# Mutations in a minibinder against a gammaproteobacterial ASCH domain-containing protein

The target was an ASCH domain-containing protein from Gammaproteobacteria.

Target sequence: MKALSIRQPWAWLIVNGFKGVENRSWHTKYRGPILVHAAKGLTRREYDEAYRFVEGIDPLLAGMIPSFEVILRGGIVGFTHIINSVDQATADPWFVGPKGFILSTSGVLPFTPLKGRLSFFETGLGLSPRNKSFVLVPEEEL

Starting binder sequence: MSIVEILEKILKILAKRLNELKEIIKNTGSASSAEETDILAKLFKIIYKLRKRAKKQEKEEKQ

Predicted complex (target, then binder):
């Protein structure tokens, strides 16, 4: 499956279904599922700034974000779906722009360490049902 | 009391309990607290979505 690398805590907000927009400087014509890769890079200053941004939207939600020390980074954390790519999303507090990917149908996955890449990248992994959820497996096994 | 106000009260109760459970798990590793956390976190997501939908409906009716 195709993946996109997203910095924390934004990746966490997306896979848990709280954030329905991913801000980028570029448009995409891609529509469909993506794996969400939590980028490895994150400073405490960046985390704190993100926390304050979320707090401005909803303090109760900000309190749900994992702390800087424990938030998972450097791997796949879940999935979502790109349903549109827009220049404006006036009613969405998560839209900062200049472009935004509109997301739908998100889910959390068990953490799978993986090196991230710029833009969309192929992982060679796919979703396999396991009990009441999904796990990532090599696409050869699907 | 409006539907939005009811849902906000529920979210506050869930957030308070979820934060208490974080401390219990951190201090004790309680398996029952971890199970309760999983259940309540799922409920928080559902209620959060319902409040968002209810707020959107109120704005549309005001127009």
């Amino acid at each position: 499956m195709k993946a996109l690398s997203i910095r924390q805590p934004w990746a966490w907000l997306i896979v848990n279904g709280f954030k329905g927009v991913e801000n980028r400087s570029w448009h995409t014509k891609y529509r469909g599922p993506i794996l969400v890769h939590a980028a490895k890079g994150l400073t405490r200053r960046e985390y704190d700034e993100a926390y304050r941004f979320v707090e401005g939207i909803d303090p109760l939600l900000a309190g749900m974000i994992p702390s800087f020390e424990v938030i998972l980074r450097g791997g796949i954390v879940g999935f979502t779906h790109i349903i549109n790519s827009v220049d404006q999303a006036t009613a969405d507090p998560w839209f900062v722009g200049p472009k935004g990917f509109i997301l739908s149908t998100s889910g959390v996955l068990p953490f799978t360490p993986l090196k991230g890449r710029l833009s969309f990248f192929e992982t060679g992994l796919g979703l396999s049902p396991r009990n009441k959820s999904f796990v990532l497996v090599p696409e050869e096994e699907l | 009391m409006s539907i939005v106000e009811i849902l906000e009260k529920i979210l506050k109760i869930l957030a308070k309990r979820l934060n208490e459970l974080k401390e219990i798990i951190k201090n004790t590793g309680s398996a029952s607290s971890a199970e309760e956390t999983d259940i309540l976190a799922k409920l928080f997501k559902i209620i959060y979505k319902l409040r968002k939908r209810a707020k959107k409906q109120e704005k549309e009716e005001k127009q």

All structures and effects of mutations were predicted by computation, not measured.

## K22E/F44Y

The first mutant, K22E/F44Y, was predicted to bind far more weakly than the starting design. Binder Lys22 had hydrogen-bonded to the backbone of target Gly63, while binder Phe44 lay against target Phe18, Leu60 and Met64. The mutant could not be placed reliably. An added hydroxyl may have suited that hydrophobic patch poorly, but the charge reversal could also have been responsible.

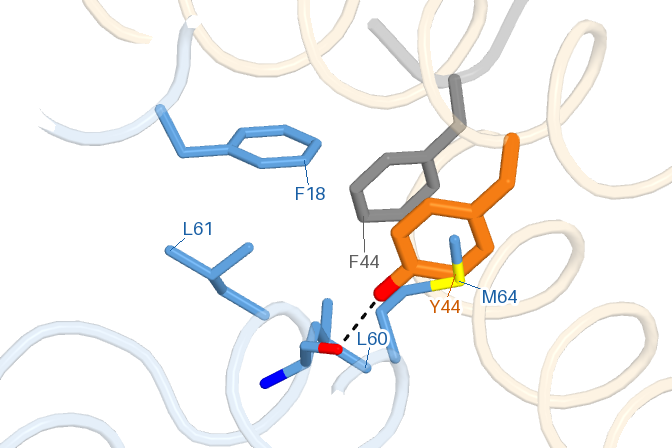
F44Y, with the old side chain in gray, the new one in orange, and target Phe18, Leu60, Leu61 and Met64 in blue. In every panel, a dashed line is a polar contact in that particular model; the discussion ignores those that don't recur across predictions.

## E8V/F44L

The E8V/F44L mutant was expected to lose much of its affinity for the target. Binder Glu8 had only grazed target Leu60, whereas binder Phe44 sat within the hydrophobic patch. No dependable binding mode emerged, and loss of the aromatic ring seemed the likelier cause.

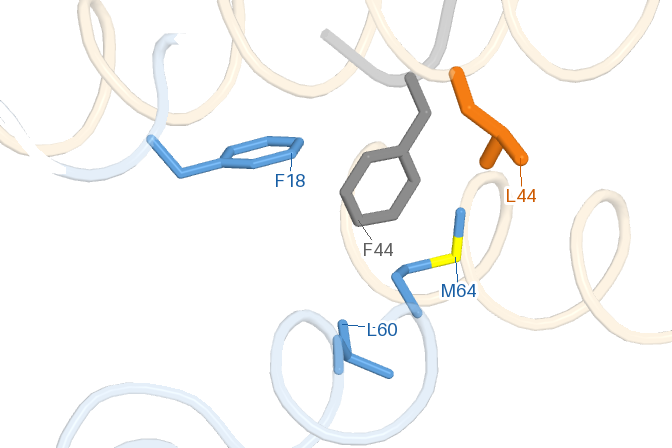
F44L, superimposed on the earlier design's pose, with target Phe18, Leu60 and Met64.

## L18I/F44L

Modelled binding by L18I/F44L trailed far behind that of the incumbent, still the starting design. Binder Leu18 and Phe44 had reached target Met64 from separate helices, and replacing both left the complex uncertain. Both mutants containing F44L had fared badly, suggesting that hydrophobicity alone was insufficient there, although neither isolated it.

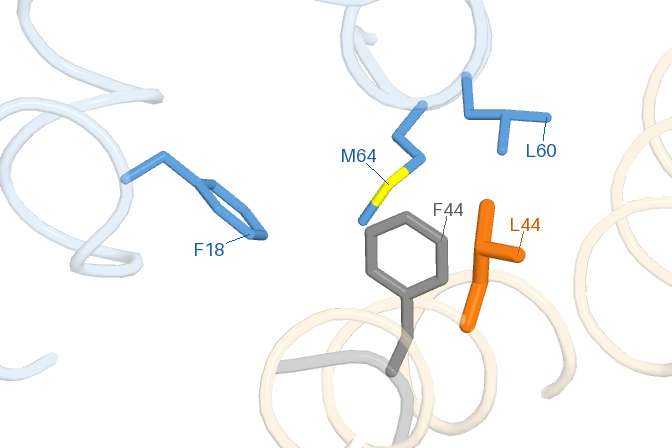
F44L beside target Phe18, Leu60 and Met64.

## R51D

Computationally, the binder carrying R51D bound much less favorably than the incumbent. Arg51, on the binder's second helix, had formed a salt bridge with target Asp58. Aspartate would put like charges together, which probably explained why the mutant had no well-defined placement.

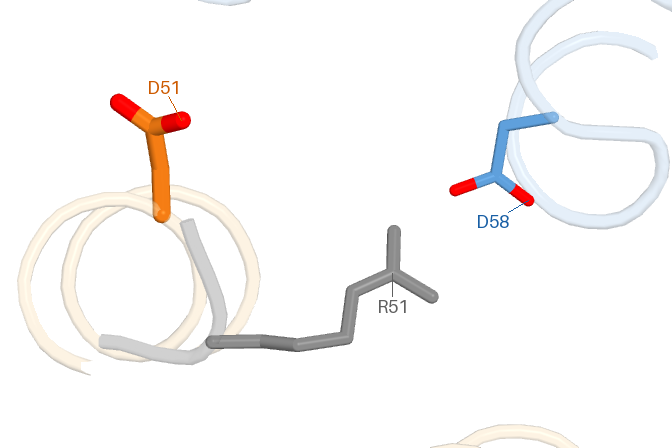
R51D, superimposed on the earlier design's pose, with target Asp58.

## K22Y/K62R

The predicted effect of K22Y/K62R on binding was favorable, and this mutant became the incumbent. Where binder Lys22 had bonded to the backbone of target Gly63, the tyrosine hydrogen-bonded to the backbone of target Met64 and rested against target Pro66 and Val70. Binder Asn19 took over the bond to target Gly63, binder Ala15 met the same glycine, and binder Glu8 settled against target Leu60.

Binder position 62 made no lasting contact before or after. Tyrosine, offering both a ring and a hydroxyl, was thus the more plausible contributor, though it was not tested alone.

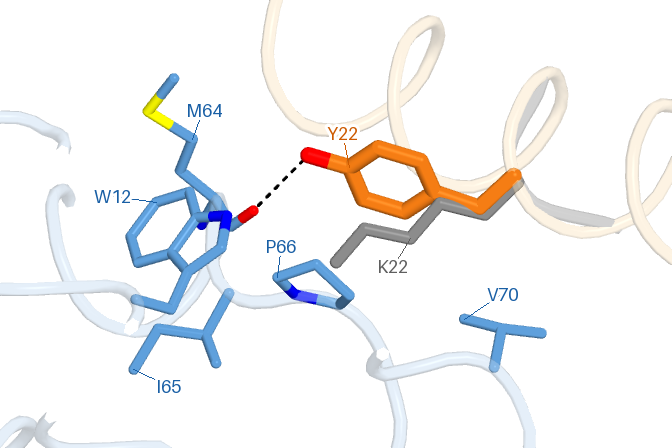
K22Y, with the old binder superimposed on the new pose, near target Trp12, Met64, Ile65, Pro66 and Val70.

## N19K/E60A

For N19K/E60A, the prediction was sharply reduced binding. Lysine at binder position 19 still touched target Gly63 but lacked asparagine's backbone hydrogen bond. Binder Ala15 also left that glycine, while binder Leu11 reached target Leu60. Binder position 60 had no persistent contact in either form, so the lost bond was the more likely cause.

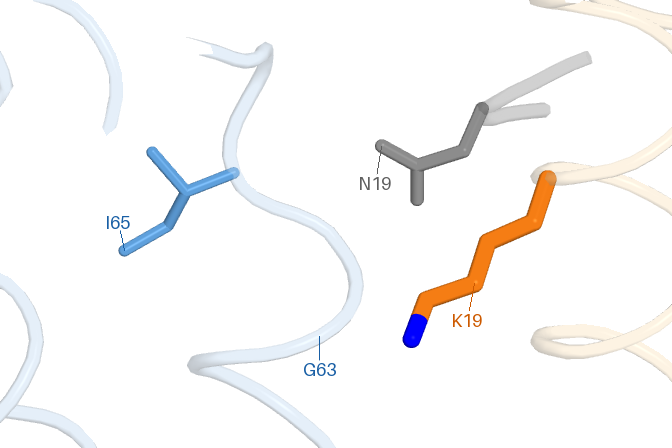
N19K beside target Gly63 and Ile65.

## E8R/L18I

The E8R/L18I mutant was expected to have far less affinity than the incumbent. Binder Arg8 stayed against target Leu60, but binder Ile18 only brushed target Met64. Binder Tyr22 lost its hydrogen bond, binder Ala15 left target Gly63, and binder Arg51 exchanged its salt bridge for contact with target Leu60. Either the reversed charge or isoleucine's branching near the backbone may have disturbed the wider fit.

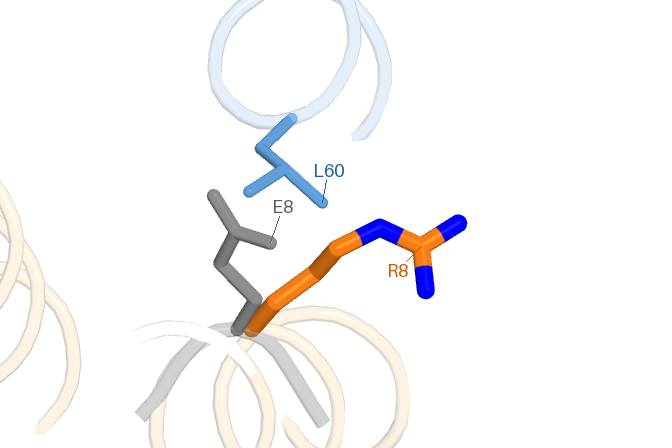
E8R beside target Leu60.

## K26L

Predicted binding by K26L fell short of the incumbent's. Lys26, on the binder's first helix, had lain against target Glu69 and Val70. Leucine kept only the valine contact, and binder Ala15 separated from target Gly63. A purely nonpolar side chain may have been a poor match beside the acidic glutamate.

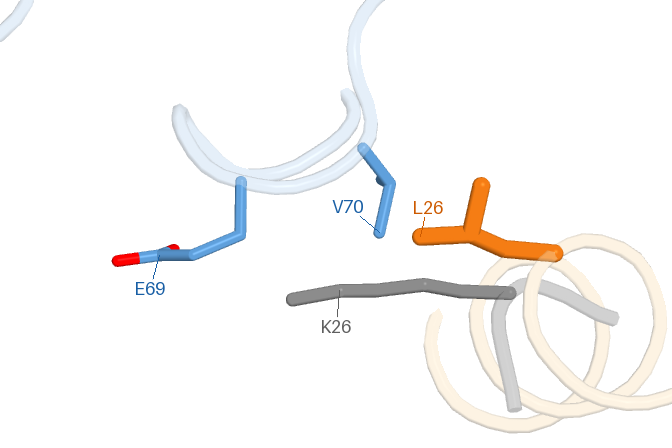
K26L beside target Glu69 and Val70.

## E8Y/Y22D

In the computed complex, E8Y/Y22D bound far less favorably than the incumbent. Binder Tyr8 maintained contact with target Leu60, but binder Asp22 kept none of tyrosine's interactions with target Met64, Pro66 and Val70. The binder shifted, losing its Ala15 and Asn19 contacts with target Gly63 and its Lys26 contact with target Val70. A short, charged side chain probably could not replace the ring on this nonpolar surface.

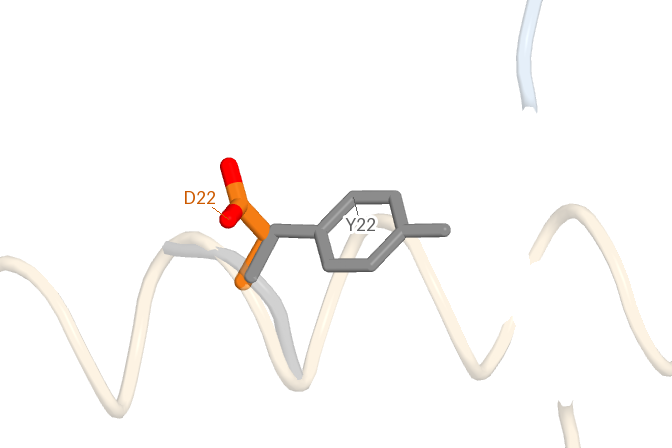
Y22D, with the old binder superimposed on the new pose and no target residue near enough to draw.

## N19K

The modelled effect of N19K alone was strongly detrimental to binding. The hydrogen bond to target Gly63 again gave way to simple packing. Binder Ala15 left that glycine and binder Tyr22 left target Val70, although binder Leu11 gained target Leu60. N19K therefore sufficed for a large loss without E60A, presumably because asparagine's short amide was better placed to meet the target backbone.

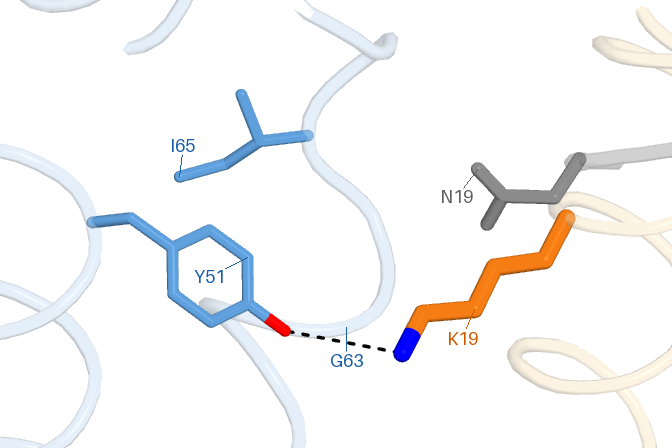
N19K with target Tyr51, Gly63 and Ile65.

## E8W/K12E

E8W/K12E was predicted to weaken binding greatly. Binder Glu8 and Lys12, a helical turn apart, had both leaned on target Leu60; the tryptophan made no stable contact, and the new glutamate scarcely reached it. The binder moved, bringing its Lys16 and Phe44 onto that leucine while losing its Leu18 contact with target Met64 and its Asn19 bond to target Gly63. The roles of bulk and charge could not be separated.

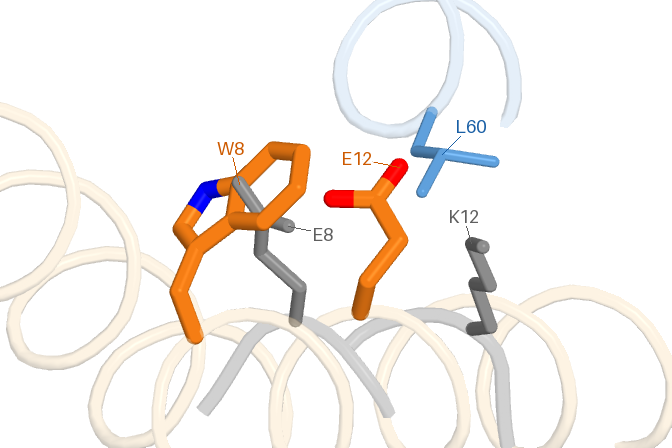
E8W/K12E near target Leu60, with the old binder superimposed on the new pose.

## A15W/Y22F

The A15W/Y22F mutant was expected to suffer a large loss of affinity. Binder Ala15 had fitted against target Gly63, where tryptophan probably had too little room. Phenylalanine at binder position 22 also lacked a hydroxyl for bonding to the backbone of target Met64. With no trustworthy structure for the complex, either explanation remained possible.

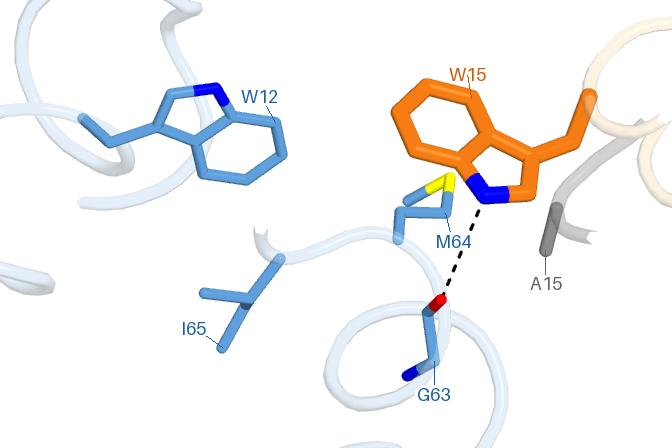
A15W with target Trp12, Gly63, Met64 and Ile65.

## E8M/K45L

Computed binding by E8M/K45L lagged far behind the incumbent's. Binder Lys45 had hydrogen-bonded to target Asn16 and lain along that residue and target Phe18. Leucine touched target Gly17 and Phe18 without the bond, while binder Met8 lost target Leu60. The binder shifted, and its Lys12, Ala15 and Leu18 lost their packing partners. Lysine's pairing of a hydrocarbon stem with a polar tip may have mattered, though K45L was not isolated.

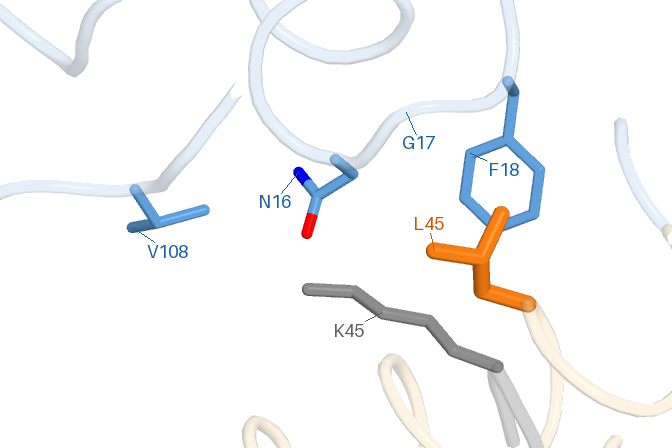
K45L with target Asn16, Gly17, Phe18 and Val108.

## K26H

Computationally, the binder carrying K26H bound far more favorably than the incumbent and replaced it, retaining K22Y/K62R. Histidine kept the contact with target Val70 but not target Glu69, and binder Tyr22 ceased to touch the valine. Leucine had kept the same partner at position 26 and fared worse, so the contacts did not explain the gain. A flat, polar ring may have better suited this boundary between nonpolar and acidic surface.

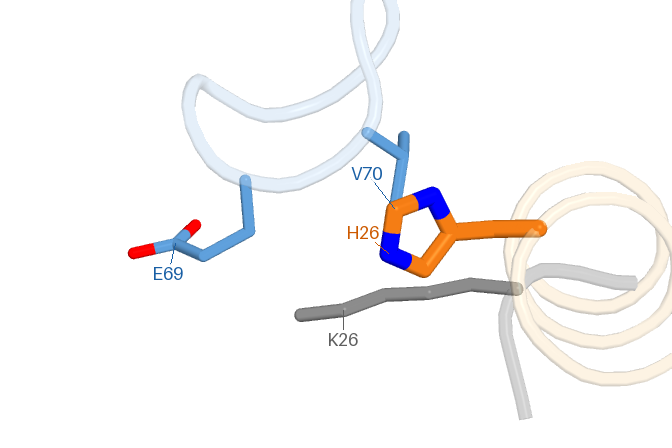
K26H beside target Glu69 and Val70.

## F44N/R51I

The predicted effect of F44N/R51I on binding was severely detrimental. Binder Asn44 kept target Met64 but lost target Phe18, and binder Ile51 lay against target Leu60 instead of pairing with target Asp58. On the binder's first helix, Lys12 and Leu18 lost their contacts, and Asn19 switched its backbone bond from target Gly63 to target Ser67. Removing the aromatic packing and the salt bridge could each have contributed.

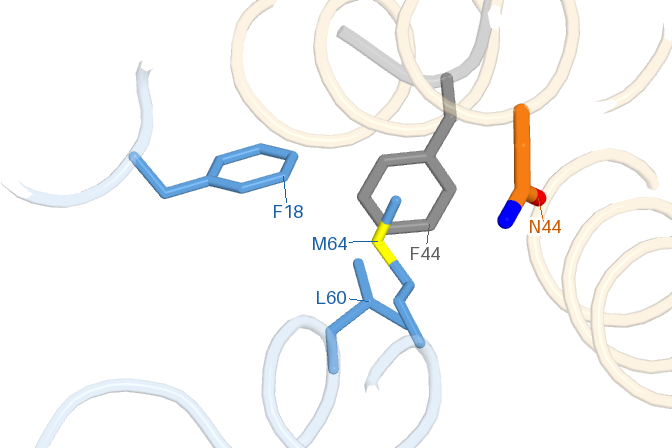
F44N with target Phe18, Leu60 and Met64.

## L18A/A41T

L18A/A41T was modelled as a stronger binder than the incumbent, and both mutations were carried forward. Binder Ala18 still touched target Met64, and binder Thr41 packed against it where alanine had hardly reached. Binder Ala15 also gained this methionine and binder Phe44 gained target Leu61, although binder Lys45 lost a hydrogen bond to target Asn16. Trimming one helix while adding bulk to the other may have seated the methionine better between them, but neither mutation was tested alone.

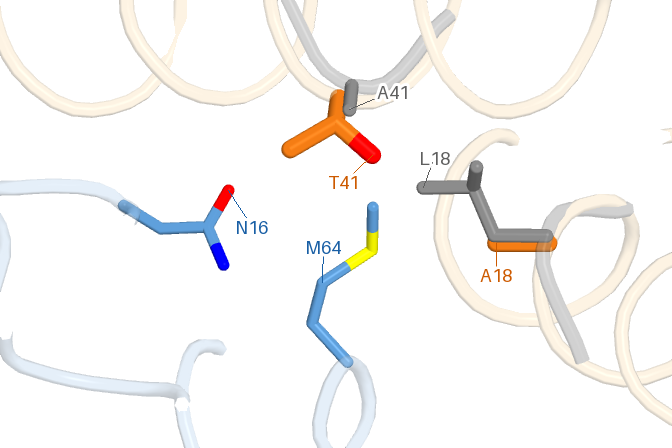
L18A/A41T with target Asn16 and Met64.

## F44V/Y48W

For F44V/Y48W, the prediction was reduced binding. Binder Phe44 had spanned target Phe18, Leu61 and Met64, whereas valine reached only the methionine, which binder Thr41 no longer touched. Binder Trp48 preserved tyrosine's contact with target Phe18 and a hydrogen bond to target Asp58, but lost its packing against that aspartate and target Leu61. Poorer coverage of the hydrophobic patch was a plausible cause.

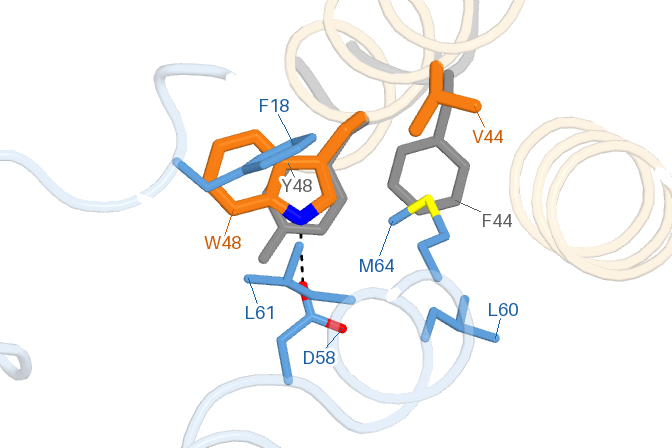
F44V/Y48W with target Phe18, Asp58, Leu60, Leu61 and Met64.

## The final design and what the predictions favored

The best design carried L18A/K22Y/K26H/A41T/K62R. It had a confidently modelled interface and was predicted to bind far better than the starting design.

Final binder sequence: MSIVEILEKILKILAKRANELYEIIHNTGSASSAEETDILTKLFKIIYKLRKRAKKQEKEERQ

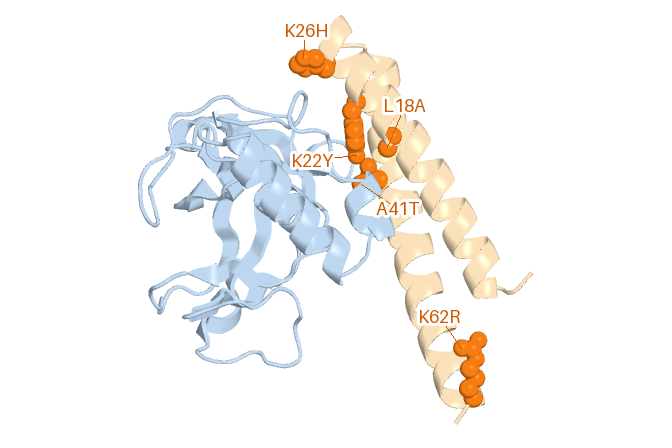
The final complex, with the target in pale blue, the binder in pale orange and side chains that differ from the start as orange spheres.

The predictions favored a binder that covered target Phe18, Leu61 and Met64 with aromatic rings, supplied by Phe44 and Tyr48 on its second helix. Small binder residues, Ala15, Ala18 and Thr41, completed the enclosure of the methionine. Polar contacts bordered this core: binder Arg51 and Tyr48 engaged target Asp58, and binder Lys45 bonded to the backbone of target Asn16.

Along the binder's first helix, they favored Glu8 and Lys12 against target Leu60, a short amide at 19 for the backbone of target Gly63, tyrosine at 22 for target Pro66 and the backbone of target Met64, and histidine at 26 against target Val70.

The clearest binder substitutions to avoid, each tested alone, were aspartate at 51, lysine at 19 and leucine at 26. Paired mutations argued less directly against replacing binder Glu8, Phe44 or Lys45, placing an acid at 12 or 22, using isoleucine at 18, or crowding position 15 with a large ring.